The target is a HIRAN domain-containing protein from Alphaproteobacteria, possibly just one domain of it: MGLLGWLFGSKPQRVQYAIEGSGDYELDVVGESHYQAELNRICGGKTDDGHEMEVEALLVEEPTNPYDSNAVAVVIDGLVVAYLPRDDAAAYRQLLSRQKLSGEHLKVDALIVGGWNRGRRGQGHYGVKLDVDMPLTIREEPR

The starting binder is a nanobody (VHH) of 113 residues: QVQLVESGGGLVQPGRSLRLSCAASGYSIEYYRMAWYRQAPGKQRELVASISGLRRTNYADSVKGRFTISRDNGKNTVYLQMNSLKPEDTAVYYCNVGRGKYWGQGTQVTVSS

Residues are numbered sequentially along each chain, not by an antibody scheme. All structures and binding outcomes here are computational predictions, and none has been measured.

The site centers on an acidic target strand running from Glu52 to Glu56. In the binder's CDR1 loop, Tyr31 rests against target Met53 and shares a backbone-to-backbone hydrogen bond with target Glu54, while Tyr32 lies against target Glu52 and hydrogen-bonds to its backbone. In CDR2, the backbone of Gly53 bonds to target Glu54, and Leu54 covers target Glu54, Val55, Glu56 and Asp109. Binder Arg56 forms a salt bridge with target Asp109 but sits near the like charge of target Arg139. In CDR3, Arg99 leans on target Tyr25 and pairs with target Glu54, while Lys101 and Tyr102 hydrogen-bond to the target loop at Asp49.

Each trial modifies the running best, initially this starting design, and is compared with it.

## Trial 1

What happens when Y32H/R33N puts two smaller polar residues in CDR1?

Result: The pair is predicted to be strongly deleterious. Binder His32 keeps the tyrosine's contacts with target Glu52, and Asn33 only grazes target Glu54, as the arginine does. Farther away, binder Tyr102 loses its hydrogen bond to target Asp49. Removing a positive charge near an acidic strand may also cost something.

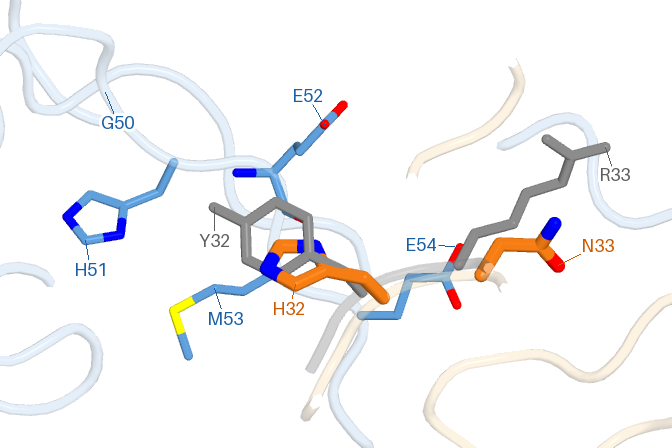
Y32H/R33N beside target Gly50 to Glu54, with old side chains in gray, new ones in orange and target residues in blue. These views use one predicted model apiece and draw its polar contacts as dashes; the discussion ignores those that don't recur across predictions.

## Trial 2

How does the binder fare with Y32K/G53S, a lysine in CDR1 and a serine in CDR2?

Result: By the model, it is far less likely to bind. The original residues hydrogen-bond to target Glu52 and Glu54, but the variant cannot be placed reliably, so its contacts are unknown. Adding positive charge is evidently no guarantee, even against an acidic site.

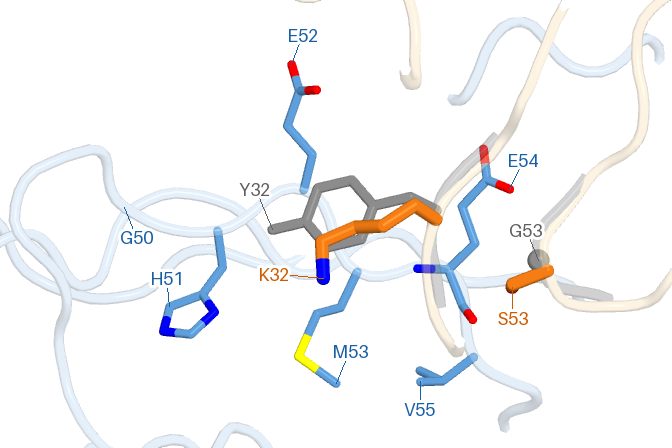
Y32K/G53S laid onto the earlier pose, near target Gly50 to Val55.

## Trial 3

What follows when Y31H/Y32E turns the neighboring CDR1 tyrosines into histidine and glutamate?

Result: The change is computed to be unfavorable. Binder His31 preserves both the packing against target Met53 and the backbone bond to target Glu54. Binder Glu32, however, gives up the tyrosine's contacts and brings a negative charge close to target Glu52. Repulsion is a plausible cause, although the two substitutions are not tested separately.

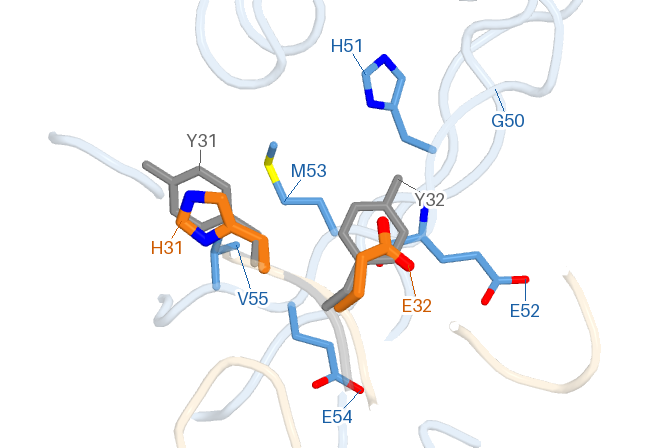
Y31H/Y32E with the target stretch from Gly50 to Val55.

## Trial 4

In CDR3, what is the effect of the aspartate and histidine of G98D/Y102H?

Result: The predicted effect is strongly deleterious. In the running best, binder Gly98 just brushes target Glu52, and Tyr102 bonds to target Asp49. No dependable pose emerges for the variant. An aspartate might be repelled by the nearby glutamate, and a shorter ring might miss the hydrogen bond.

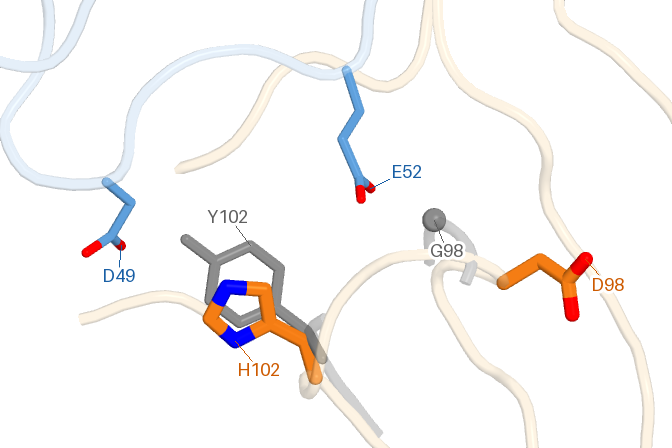
G98D/Y102H overlaid on the earlier pose, with target Asp49 and Glu52.

## Trial 5

What if R33Y/S52Y adds a tyrosine to each of CDR1 and CDR2?

Result: Binding becomes much less likely in the model. Both original binder residues make only glancing contact with target Glu54, and the variant's placement is uncertain. A lightly engaged position does not necessarily have room for an aromatic ring.

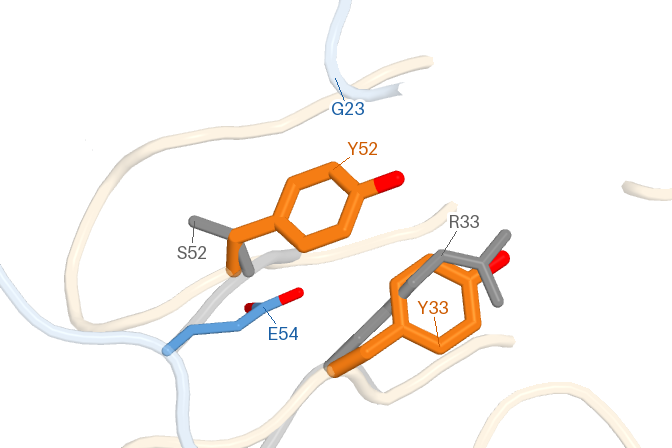
R33Y/S52Y set on the earlier pose, with target Gly23 and Glu54.

## Trial 6

How does Y31H/Y32F perform, keeping rings at both CDR1 positions but dropping their hydroxyls?

Result: It is computed to be highly unfavorable. The model finds no convincing arrangement for the complex. Phenylalanine has no side-chain group to bond with the backbone of target Glu52, which may matter here, but there are no trustworthy new contacts to confirm that.

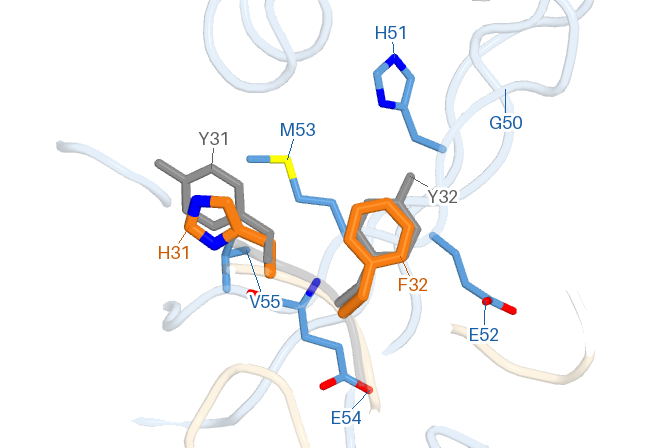
Y31H/Y32F alongside target Gly50 to Val55.

## Trial 7

What comes of Y31W/G53D, a larger ring in CDR1 and an acid in CDR2?

Result: This variant is far less likely to bind, by the model. Its position on the target is unresolved. Because the backbone of binder Gly53 bonds to target Glu54, an aspartate there would probably bring two negative charges together. The tryptophan's fit against target Met53 is unknown.

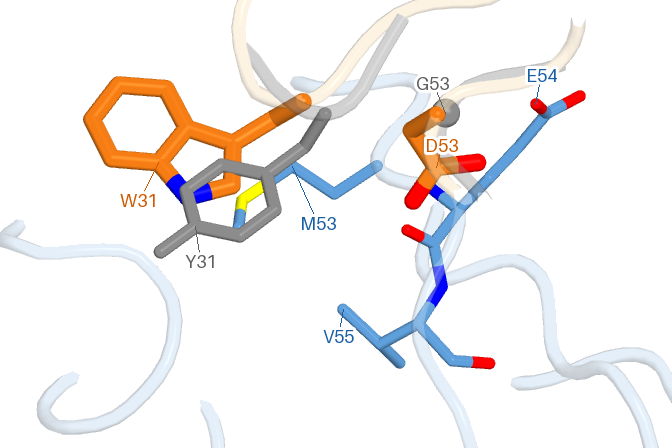
Y31W/G53D superimposed on the earlier pose, with target Met53, Glu54 and Val55.

## Trial 8

How does CDR1 respond to the hydrophobic pair Y31M/R33W?

Result: The substitutions are predicted to be strongly deleterious. They replace the binder's ring against target Met53 and its positive charge near target Glu54. With no credible pose for the variant, contacts cannot show which change matters more.

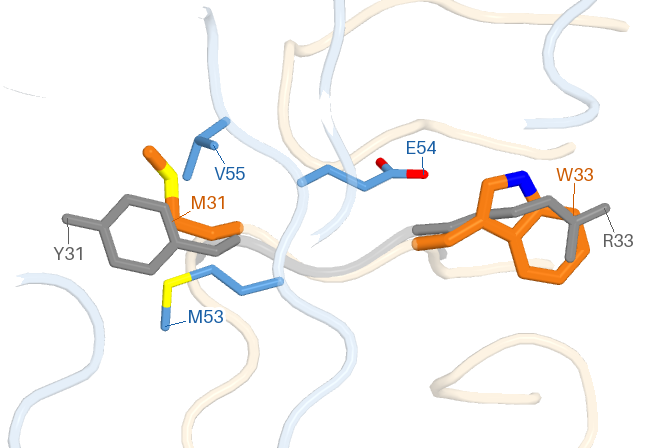
Y31M/R33W next to target Met53, Glu54 and Val55.

## Trial 9

What happens when Y31N/Y32L exchanges the same two CDR1 tyrosines tested earlier for asparagine and leucine?

Result: The exchange is computed to be very unfavorable. The tyrosines lie along target Glu52 to Glu54, whereas their replacements cannot be located with confidence. Leucine offers no polar side-chain partner for target Glu52, though that is only a possible explanation.

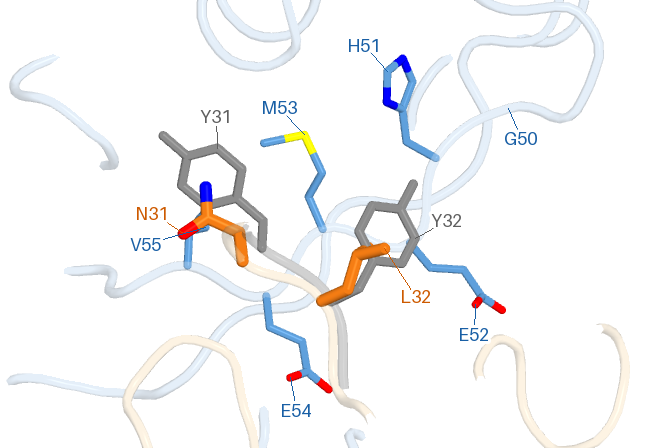
Y31N/Y32L laid over the earlier pose, beside target Gly50 to Val55.

## Trial 10

What does Y32F/R99M do by making both CDR1 and CDR3 less polar?

Result: The model makes binding far less likely. It also settles on no clear pose. Binder Arg99 normally lies against target Tyr25 and forms a salt bridge with target Glu54. Methionine could imitate the packing but cannot supply the charge, and phenylalanine removes the binder's hydroxyl near target Glu52 as well.

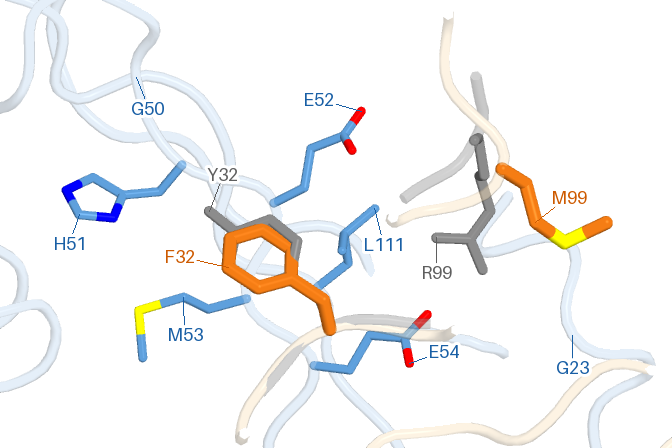
Y32F/R99M on the earlier pose, with target residues including Gly23, Glu52, Glu54 and Leu111.

## Trial 11

How does R33P/Y102Q fare, with proline in CDR1 and glutamine in CDR3?

Result: It is predicted to be strongly deleterious. Binder Pro33 sits more closely against target Glu54 than the arginine does. However, binder Gln102 has no lasting contact to replace the bond to target Asp49, and Arg99 no longer rests on target Tyr25. These losses, with the missing charge, may outweigh the new packing.

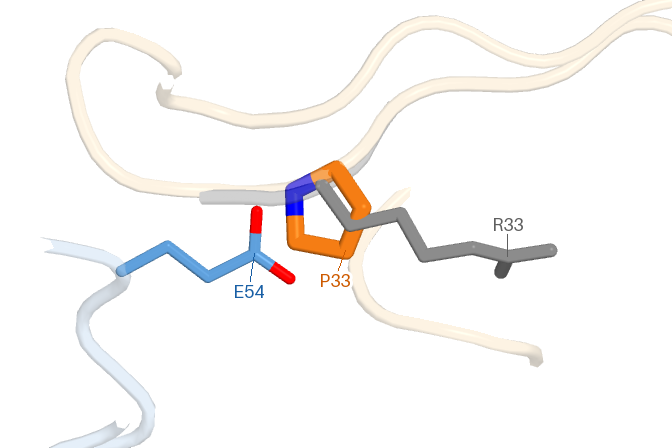
The R33P substitution beside target Glu54.

## Trial 12

What is the effect of Y31E/L54N, an acid in CDR1 and an amide in CDR2?

Result: The computed effect is highly unfavorable. The variant has no reliable pose to inspect. Glutamate may be unwelcome beside the acidic strand, and removing binder Leu54 takes away a side chain that covers target Glu54 to Glu56 and Asp109. The starting design remains the running best.

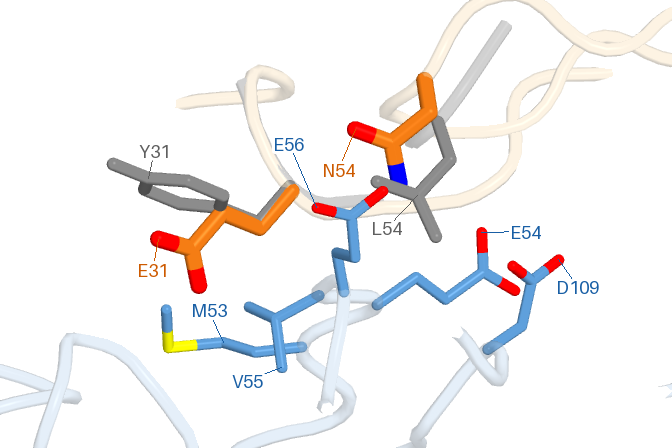
Y31E/L54N placed on the earlier pose, with target Met53 to Glu56 and Asp109.

## Trial 13

What follows when Y31K/Y32S puts lysine and serine in CDR1?

Result: The pair is predicted to be beneficial, and both substitutions are carried forward in the new running best. Binder Lys31 keeps the packing against target Met53 and the backbone bond to target Glu54. Binder Ser32 only skims target Glu52 and Glu54, giving up the tyrosine's closer contacts. Elsewhere, binder Arg99 gains a salt bridge to target Glu52, while Leu54 stops packing against target Glu54.

Lysine combines a hydrocarbon stem suited to methionine with a charge suited to the acidic surroundings, and the small serine may let the arginine reach its new partner. Neither substitution can be credited alone.

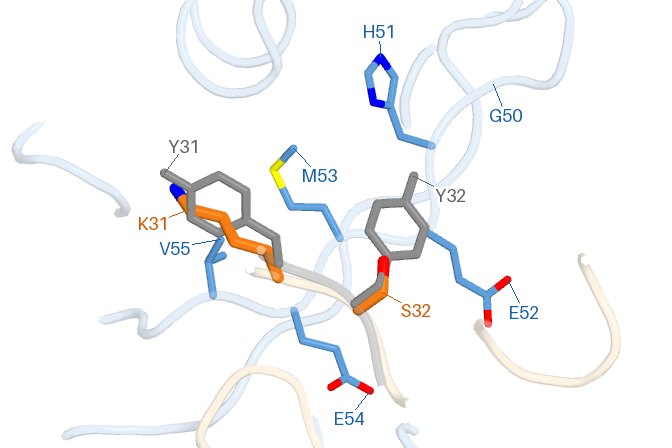
Y31K/Y32S against target Gly50 to Val55.

## Trial 14

What does K31M/S52H bring, with methionine in CDR1 and histidine in CDR2?

Result: The variant is much less likely to bind than the running best, by the model. It cannot be positioned with any certainty. Methionine removes the binder's charge beside target Met53, and histidine adds bulk where binder Ser52 scarcely reaches target Glu54. Either could be responsible.

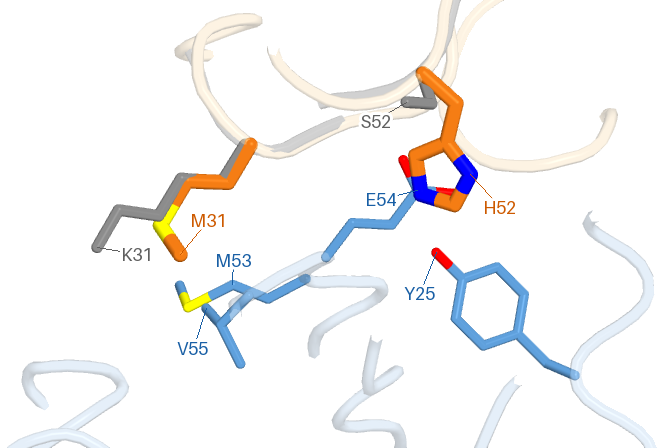
K31M/S52H overlaid on the earlier pose, with target Tyr25 and Met53 to Val55.

## Trial 15

How does CDR2 respond when G53F/L54N introduces phenylalanine and asparagine side by side?

Result: The change is computed to be favorable, and this design becomes the running best. Binder Phe53 retains the backbone bond to target Glu54 and lays its ring across target Glu54, Val55, Glu56 and Asp109. Binder Asn54 trades the leucine's packing against target Val55 and Asp109 for a hydrogen bond to that aspartate. Elsewhere in the binder, Arg33 gains a backbone hydrogen bond to target Glu54, Arg56 a salt bridge to target Glu20, and Arg99 a bond to the backbone of target Gly23.

L54N also belongs to the unfavorable pair in trial 12, with a different partner and background. Here the phenylalanine plausibly takes over the packing, freeing its neighbor for a polar role.

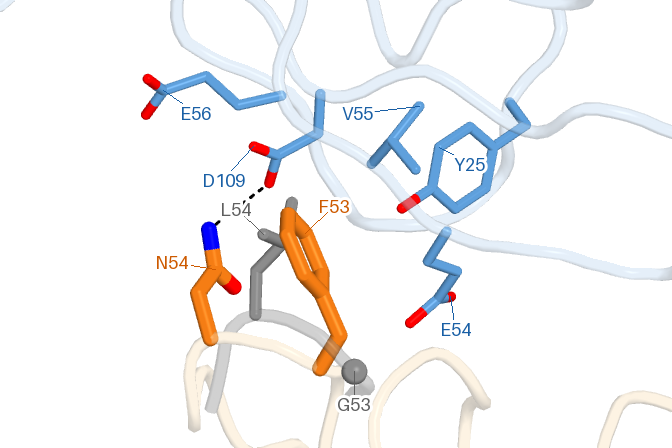
G53F/L54N with target Tyr25, Glu54 to Glu56 and Asp109.

## Trial 16

What if F53Y/R56Y places two tyrosines in CDR2?

Result: The prediction is strongly deleterious. Binder Tyr53 keeps most of the ring's packing and adds hydrogen bonds to target Asp109 and the backbone of target Val55 and Glu56. But binder Tyr56 merely brushes target Gly21 and Ser22, the salt bridges to target Glu20 and Asp109 disappear, and the pose shifts. Extra hydrogen bonds and relief from the like charge of target Arg139 apparently do not compensate.

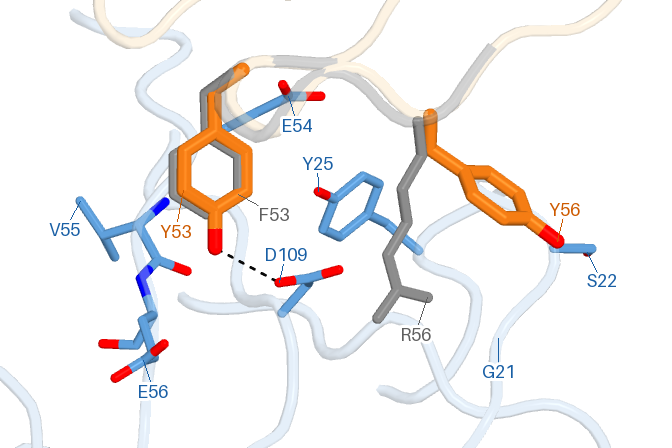
F53Y/R56Y among target Gly21, Ser22, Tyr25, Glu54 to Glu56 and Asp109.

## Trial 17

What comes of G98D/K101Q, which adds an acid to CDR3 and removes a base?

Result: By the model, binding is far less likely. In the running best, binder Lys101 bonds to the backbone of target Asp49 and Gly50, and Gly98 lies near target Glu52. The variant has no well-defined pose. As in trial 4, a more negative loop may be repelled by this surface.

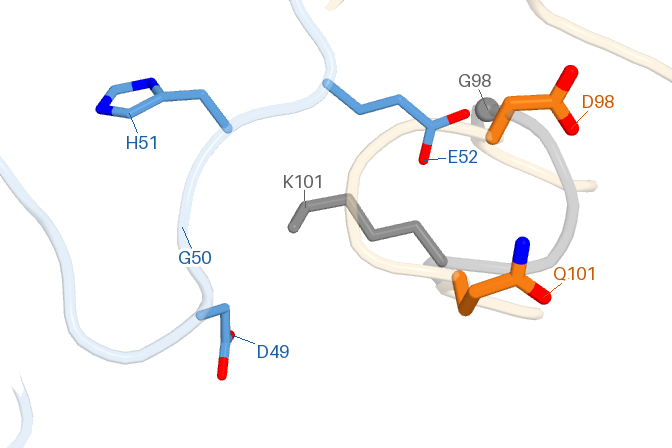
G98D/K101Q set onto the earlier pose, with target Asp49 to Glu52.

## Trial 18

How does R56Y/G98Y perform, with a new tyrosine in each of CDR2 and CDR3?

Result: It is computed to be very unfavorable. The nanobody adopts a different pose, in which binder Tyr56 has no stable contact to replace the arginine's salt bridges. Binder Tyr98 lies against target Arg139, whereas the glycine sits by target Glu52. Lost charge pairing, added bulk or both may drive the rearrangement.

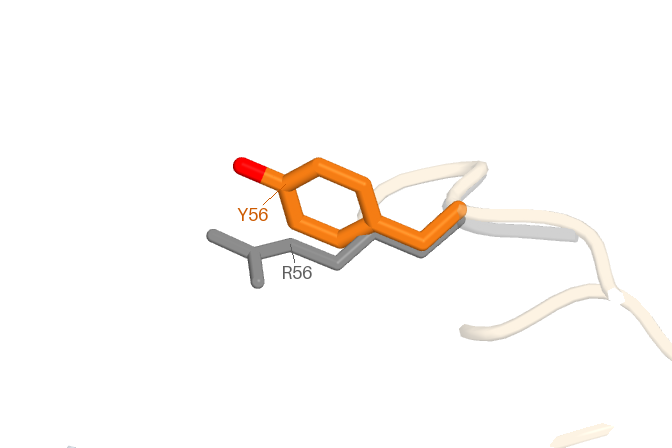
R56Y with the old binder laid onto the new pose and no target residue near enough to draw.

## What the target wants

The overall best design comes from trial 15, carries Y31K/Y32S/G53F/L54N, and has this sequence: QVQLVESGGGLVQPGRSLRLSCAASGYSIEKSRMAWYRQAPGKQRELVASISFNRRTNYADSVKGRFTISRDNGKNTVYLQMNSLKPEDTAVYYCNVGRGKYWGQGTQVTVSS

Its interface is confidently modelled, and it is predicted to be more likely to bind than the starting design.

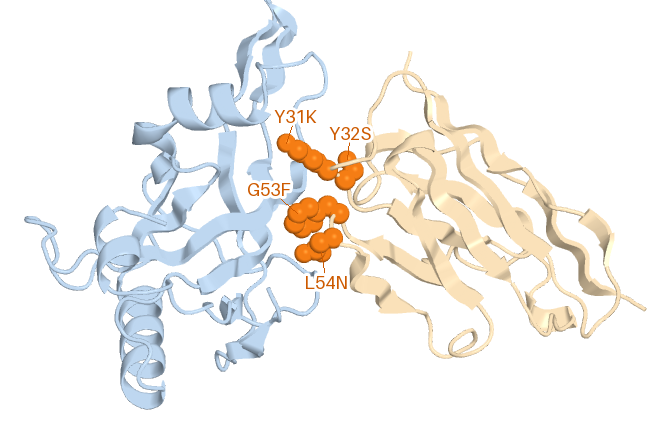
The whole final complex, with the target in pale blue, the binder in pale orange and the Y31K/Y32S/G53F/L54N side chains as orange spheres.

The predictions favor a binder that grips the acidic strand through backbone hydrogen bonds and surrounds it with well-placed positive charges. Target Glu54 is the hub, bonding to the backbones of binder residues 31, 33 and 53. Because the substitutions come in pairs, preferences at single positions remain inferences.

In CDR1, the favored combination is a long, positive Lys31 against target Met53, a small Ser32 and a retained Arg33. In CDR2, it is an aromatic Phe53 across the strand, a polar Asn54 for target Asp109, and Arg56 bridging target Glu20 and Asp109. In CDR3, Arg99 pairs with target Glu52 and Glu54 while resting on target Tyr25, and Lys101 and Tyr102 supply hydrogen bonds to the target's Asp49 loop.

The predictions disfavor variants that add acidic side chains to these loops, replace the binder's arginines at 33, 56 or 99, exchange its Lys101 or Tyr102, or enlarge its Ser52 or Gly98.